# Variants of a minibinder against the orange carotenoid-binding domain-containing protein

The target is the orange carotenoid-binding domain-containing protein from the Terrabacteria group.

Target sequence: MTFTSDSASTRFSQAFGIQTGDAVASTITVFQALSIDDQLAVLWYAYTEMGRSITPAATGAARLQLAEGLLNQIKQMSHAEQLQVMRDLAAKNNTQVSRSYGILSNNTKLAFWYELSELMVKGFVVPVPTDYKISRDGSQVLEALKGLDFGQQITVLRKVVADMGVDPLAD

Starting binder sequence: GEVERLKKEIRDFKDNFRSVMKGMTKTLKKLLANIEDKEARDKAIDLIEFMGLFKHLARRKYNLLMRELAEAKAKAAQ

The two are predicted to dock like this:
């Protein structure tokens, strides 16, 4: 099956035009229609613009410990390999890392991306380049996220990362 | 000013956190009342885990906002 840009663009416009009282659902729909690299950029900008800094408040929290093995594996990769892993997760490519991610609970998947973003800030994982040119649609998703309250923002982020990776048990 | 803007942002954040926690607590009570049902039990476990993660992330955001407020107050005192 071939995905066409005209169809995605039409759904994107209709979702924004139809959204009344459900900004969370429309933001998720629009995010999922973005290119893979724009999705990764939105996750990164959401972290850097809304999280702003790192605070080591919960070292060893059970959520983060479950993701820790996978995060350590990624830290040991080259920057090119790290970027490919992130693309594979978002694109749902059936790789060993995507399957390791896919067996995590949805809450652990959210914690994984939060901690991965902290590693990107620290330089252990490749960050999005400062001159990356996010698309207009990507910028609109980011602005929609900024307009949501904190609970809504976390709900959107949890859903979009939950859909990433490959669940080997669903094969 | 910057101090007053941050104070409002912190108040709004705390109000939102309390509202979300109340909603999740109500949902958890409903799921626990039907705990013999496997689907309700699985959803309760997921919600408990999310409430823990949500509180963790909210604490980090609160600490950031409080640090920004302290810095803004220090600048205003100069």
């Amino acid at each position: 099956m071939t995905f066409t840009s005209d169809s995605a663009s039409t759904r994107f416009s209709q979702a924004f035009g139809i959204q009344t009282g459900d900004a969370v659902a429309s933001t998720i729909t629009v995010f999922q229609a973005l290119s893979i690299d724009d999705q990764l950029a939105v996750l990164w900008y959401a972290y850097t613009e809304m999280g702003r800094s790192i605070t080591p408040a919960a070292t060893g929290a059970a959520r983060l410990q479950l993701a820790e093995g996978l995060l350590n594996q990624i830290k040991q990769m080259s920057h090119a390999e790290q970027l490919q892993v992130m693309r594979d997760l978002a694109a749902k490519n059936n790789t060993q890392v995507s399957r390791s991610y896919g067996i995590l609970s949805n809450n652990t998947k959210l914690a994984f991306w939060y901690e991965l973003s902290e590693l990107m800030v620290k330089g252990f994982v490749v960050p999005v380049p400062t001159d990356y040119k996010i698309s207009r649609d990507g910028s609109q998703v980011l602005e929609a996220l900024k307009g949501l309250d904190f609970g809504q923002q976390i709900t959107v982020l949890r859903k979009v990362v939950a859909d990433m990776g490959v669940d080997p048990l669903a094969d | 000013g910057e101090v007053e803007r941050l104070k409002k942002e912190i108040r709004d954040f705390k109000d939102n956190f309390r509202s979300v926690m109340k909603g999740m607590t109500k949902t958890l009570k409903k799921l626990l009342a039907n705990i013999e049902d496997k689907e309700a039990r699985d959803k309760a476990i997921d919600l408990i885990e999310f409430m823990g993660l949500f509180k963790h992330l909210a604490r980090r955001k609160y600490n950031l906002l409080m640090r920004e407020l302290a810095e803004a107050k220090a600048k205003a005192a100069q």

Every structure here, and every gain, loss or neutral effect, is computed rather than measured.

## F50W

Does predicted binding drop in the F50W mutant? Yes, it drops. F50, on the binder's second helix, rests against target N107, I154 and R158. The mutant cannot be placed reliably on the target, perhaps because the larger indole ring does not fit there.

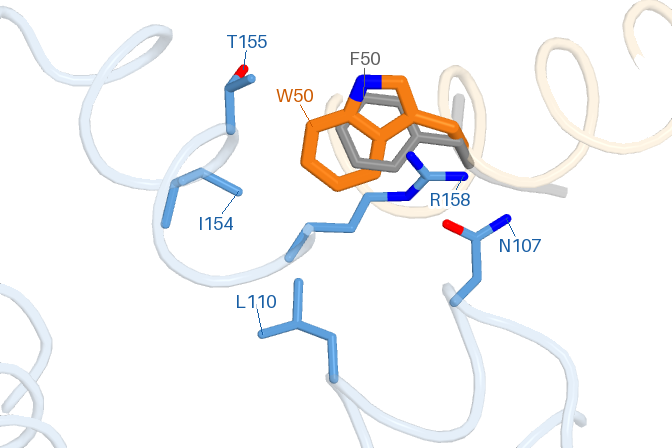
F50W is shown with the old side chain in gray, the new in orange and target residues, including N107, I154 and R158, in blue. Each close-up shows one of several predicted models, with close polar atoms joined by dashes; the text follows the consensus of the predictions, so the two can differ.

## N16H+K61M

How does N16H+K61M affect recognition of the target? Predicted recognition suffers badly. Binder N16, on the first helix, hydrogen-bonds to target D149 and the G151 backbone, while binder K61 bonds to the backbone of target M50 and lies against F150. The mutant's pose is uncertain, and either replacement could be responsible.

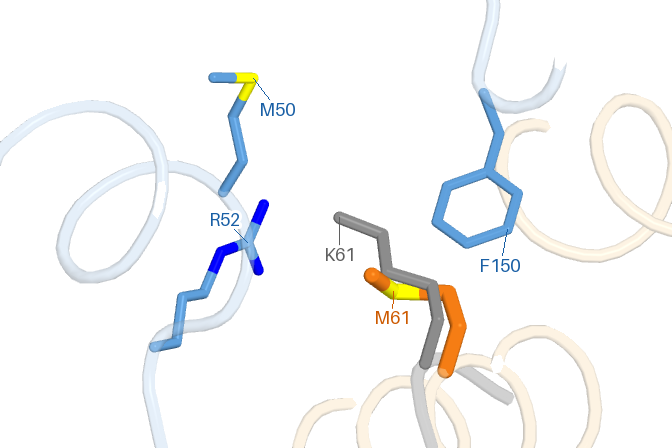
K61M is overlaid on the earlier pose beside target M50, R52 and F150.

## L53T

What consequence does L53T have? Predicted binding becomes much weaker. L53, on the binder's second helix, touches target N107 and L110. Threonine yields no dependable pose; being shorter and partly polar, it probably covers this surface poorly.

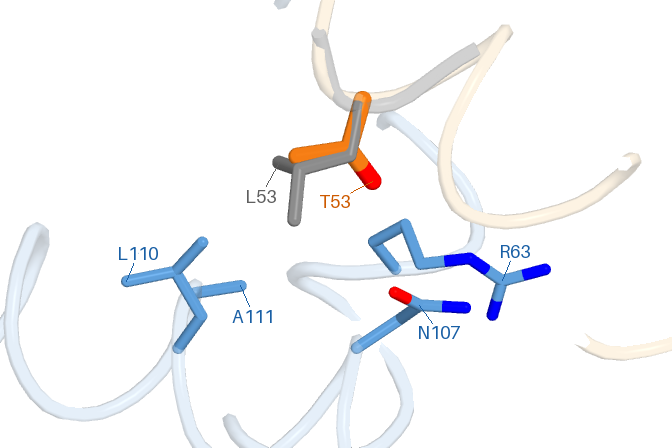
L53T is overlaid on the earlier pose beside target N107, L110 and A111.

## L53Q

Does modelled binding fall with L53Q? Yes, steeply. Glutamine offers more reach than threonine, yet its position is also unresolved. A polar amide seems a poor substitute for leucine's hydrocarbon beside target N107 and L110.

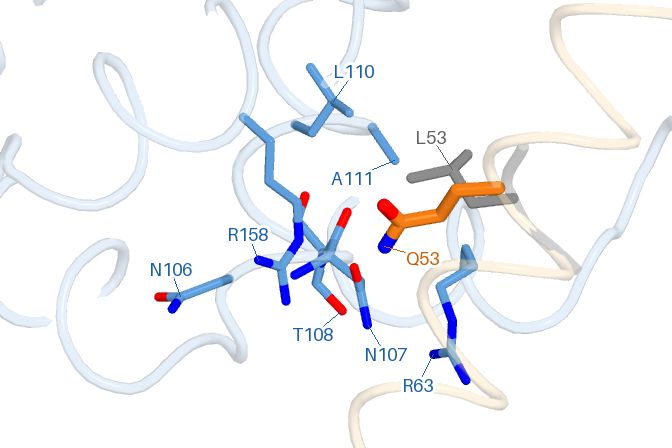
L53Q is superimposed on the earlier pose near target R63, N107 and L110.

## F50N

How well does the F50N mutant recognise the target? Predicted recognition is far poorer, and no trustworthy pose emerges. Asparagine removes the ring that meets target N107, I154 and R158. Together with F50W, this suggests a need for a hydrophobic group of about phenylalanine's size.

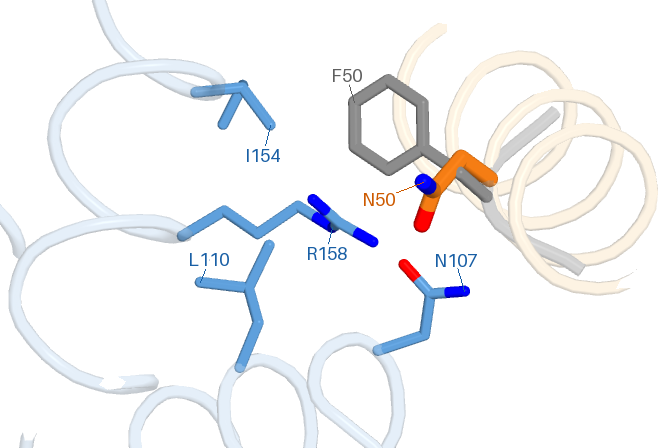
F50N is overlaid on the earlier pose beside target N107, I154 and R158.

## L53I

What does L53I do to binding? Predicted binding is about unchanged. Isoleucine keeps contact with target N107 but not L110, and binder K61 shifts its hydrogen bond from the backbone of target M50 to that of target E49. A branched hydrocarbon of leucine's size appears sufficient, but without a gain, L53 stays.

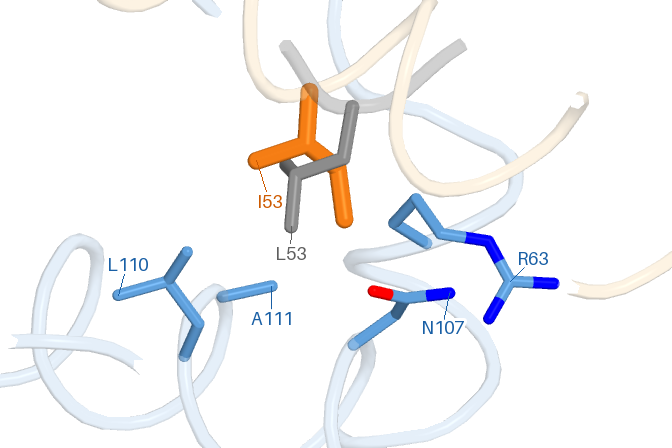
L53I is shown with target R63, N107, L110 and A111.

## L53T+R60K

Does predicted binding drop with L53T+R60K? Yes, sharply. Binder R60 leans on target Y114, hydrogen-bonds to it and forms a salt bridge with E118. The mutant has no reliable pose, and since L53T alone is very damaging, lysine's own effect is unknown.

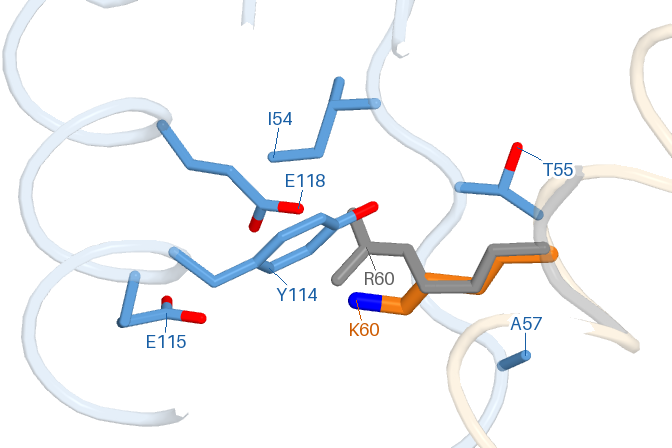
R60K is overlaid on the earlier pose beside target T55, Y114 and E118.

## A58Q

What is the effect of A58Q on recognition? Modelled recognition suffers greatly. Binder A58 only grazes target F150. Glutamine's contacts cannot be established, but its longer, polar side chain may crowd that aromatic ring where a methyl group fits.

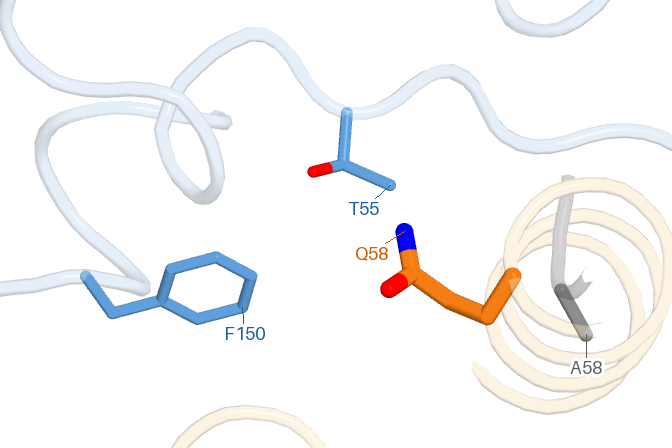
A58Q is shown with target T55 and F150.

## V20E+L53P

What follows for binding from V20E+L53P? It is predicted to become much weaker, with no settled pose. Binder V20 brushes target G151, so glutamate may bring a charge into a tight space. Proline removes leucine's packing surface and may distort the binder's second helix. Their shares of the loss cannot be separated.

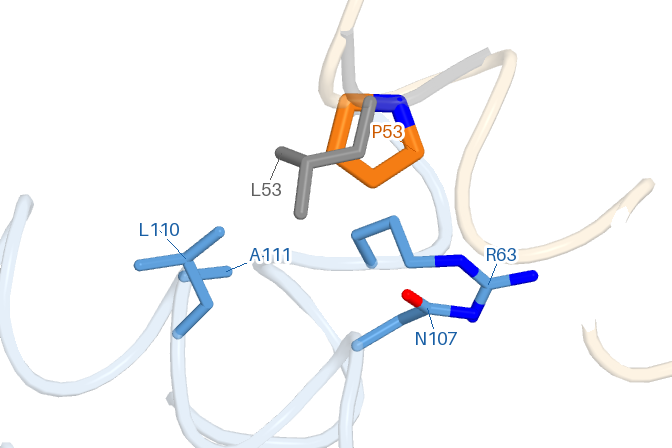
L53P is superimposed on the earlier pose near target N107, L110 and A111.

## E49W+L57W

Does computed binding decline with E49W+L57W? Yes, severely. Binder E49 forms a salt bridge with target R63 and touches N107, while binder L57 meets target Y114. Lost charge pairing, excess bulk or both could explain why the mutant cannot be confidently positioned.

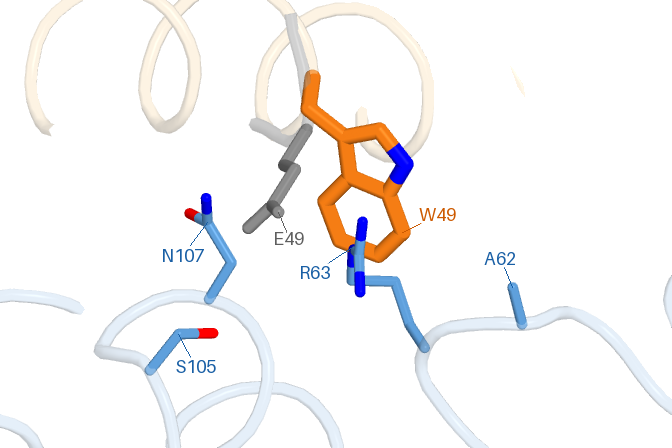
E49W is overlaid on the earlier pose beside target R63, S105 and N107.

## L53M

How does recognition respond to L53M? It suffers in the prediction, though less than with threonine or glutamine. The pose is doubtful, but flexible, unbranched methionine may fit target N107 and L110 less snugly than leucine. The starting binder remains the best design so far.

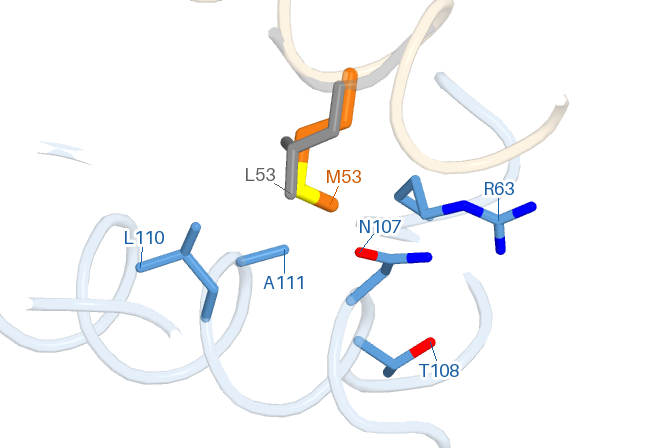
L53M is superimposed on the earlier pose near target R63, N107 and L110.

## R60N

What consequence does R60N have? Predicted binding becomes stronger. Binder residue 60 gives up target Y114 and E118, instead touching S53 and hydrogen-bonding to it and to the T55 backbone. The short amide apparently suits this target loop. Binder M24, T27 and H56 also gain packing against target I18, F16 and A57, respectively. This mutant becomes the best design so far.

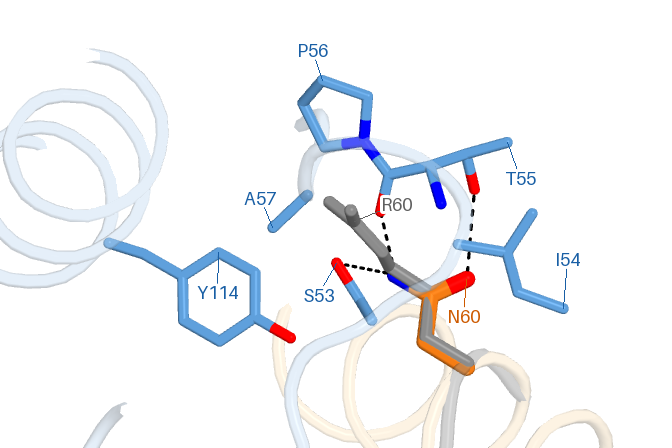
R60N is shown near target S53, T55 and Y114, with the old binder laid onto the new pose.

## L53S

With N60 in place, does L53S lower predicted binding? Yes, by a wide margin. Binder L53 now contacts target T59 as well as N107 and L110. Serine gives no credible pose and is presumably too small and polar to fill that space.

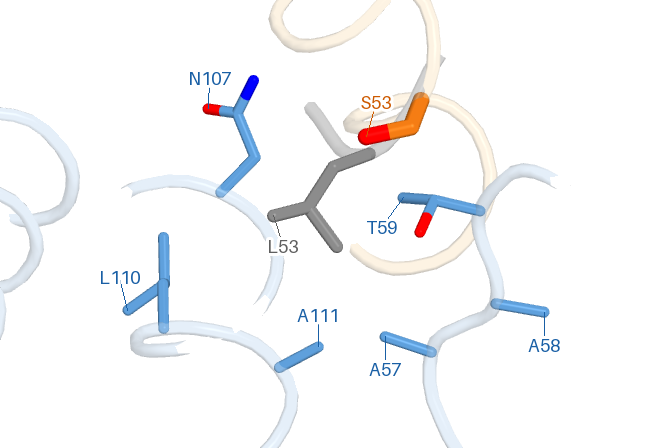
L53S is overlaid on the earlier pose beside target T59, N107 and L110.

## L53I on the R60N background

How does L53I affect recognition in this setting? Predicted recognition looks essentially the same. Isoleucine retains target N107 while losing T59 and L110, and binder K61 again switches from the backbone of target M50 to that of target E49. Hydrophobic shape seems to matter more than those particular contacts. Leucine is kept.

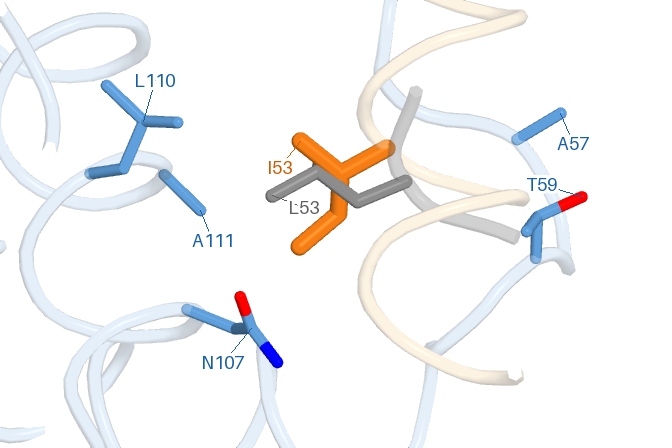
L53I is shown with target T59, N107 and L110.

## F13L

What does F13L do to binding? Modelled binding becomes stronger. Leucine, on the binder's first helix, meets target F150 as phenylalanine does, and binder A58 now settles against that ring too. Binder M24 loses target I18, while binder T27 loses target F16 and a hydrogen bond to the G17 backbone. The smaller side chain may let F150 sit closer, outweighing those losses. F13L is carried forward.

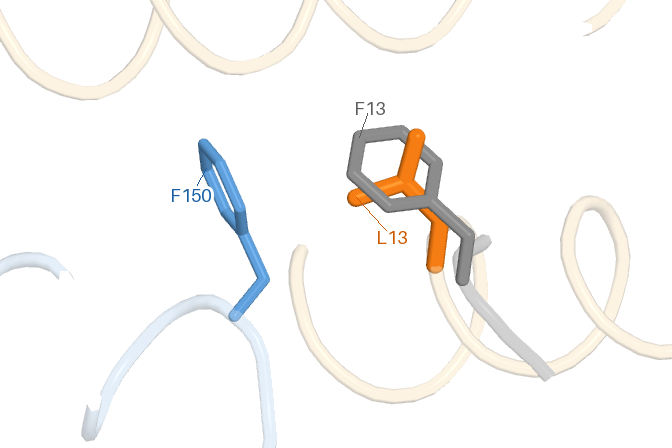
F13L is shown with target F150.

## N16H

Does predicted binding drop when N16H is the only replacement? Yes, heavily, and the pose becomes uncertain. The bulkier imidazole probably cannot reproduce asparagine's hydrogen bonds to target D149 and the G151 backbone. This could account for the N16H+K61M result, though it does not show that K61M is harmless.

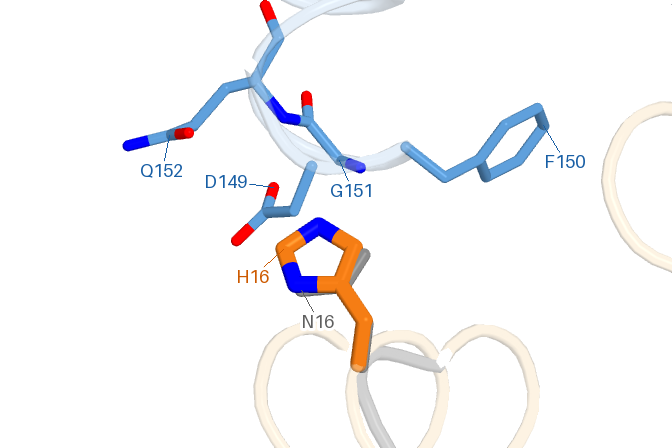
N16H is overlaid on the earlier pose beside target D149, F150 and G151.

## L57F+E68K

What is the effect of L57F+E68K on recognition? Predicted recognition improves greatly. Binder L57 touches target Y114 and I154; phenylalanine keeps these and also reaches M50, L110 and F150. Binder E68 has no steady partner, and lysine there only skims target E49.

Elsewhere, binder H56 gains a hydrogen bond to target S53, binder N60 meets target R52, and the backbones of binder K61 and target M50 bond. Binder F50, L53 and R67 lose packing with target N107, L110 and I54, respectively.

Filling a hydrophobic pocket with F57 is a plausible explanation, but neither replacement is tested alone. Both enter the best design so far.

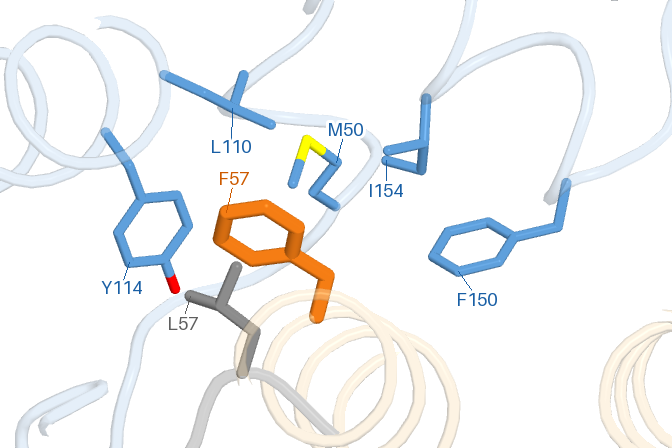
L57F is shown with target M50, L110, Y114, F150 and I154.

## T27V

What consequence does T27V have? Essentially none; predicted binding holds steady. Binder T27, which touches target F16 again in the best design so far, gives way to a valine against target A15, while binder M24 picks up target F16. The similarly shaped side chain seems merely to redistribute packing, so T27 stays.

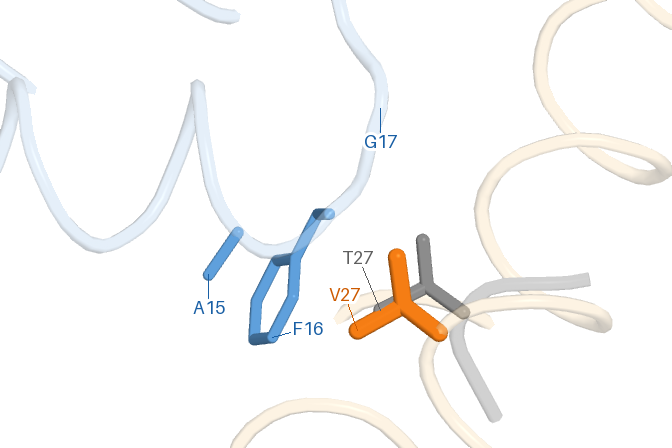
T27V is shown with target A15, F16 and G17.

## What this target wants from a binder

The best design overall carries F13L+L57F+R60N+E68K. Its interface is modelled with confidence, and its predicted binding is far better than that of the starting binder.

Final sequence: GEVERLKKEIRDLKDNFRSVMKGMTKTLKKLLANIEDKEARDKAIDLIEFMGLFKHFARNKYNLLMRKLAEAKAKAAQ

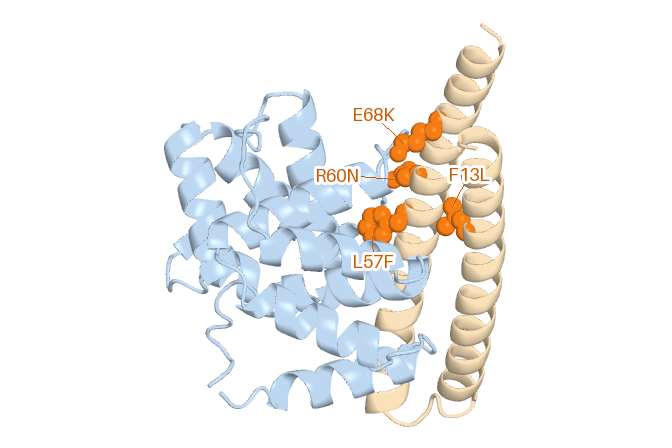
The final complex is shown with the target in pale blue, the binder in pale orange and the side chains that differ from the start as orange spheres.

The predictions favor a hydrophobic face on the binder's second helix. Binder F50 covers target F16, I18, I154 and R158; binder F54 lies over target F150, G151 and I154; and binder F57, introduced together with K68, reaches among target M50, L110 and Y114. Binder position 53 does best with leucine or isoleucine, and target F150 appears to prefer the modest bulk of binder L13 and A58.

Around this core, the predictions favor short amides: binder N16 against target D149 and G151, and binder N60 beside the target loop containing S53. The final model also pairs binder E49 with target R63 and binder K61 with target E49, although neither charge is tested in isolation.

On the binder, the predictions argue against polar residues or methionine at 53, tryptophan or asparagine at 50, histidine at 16 and glutamine at 58. They also disfavor V20E+L53P and E49W+L57W, each judged only as a pair.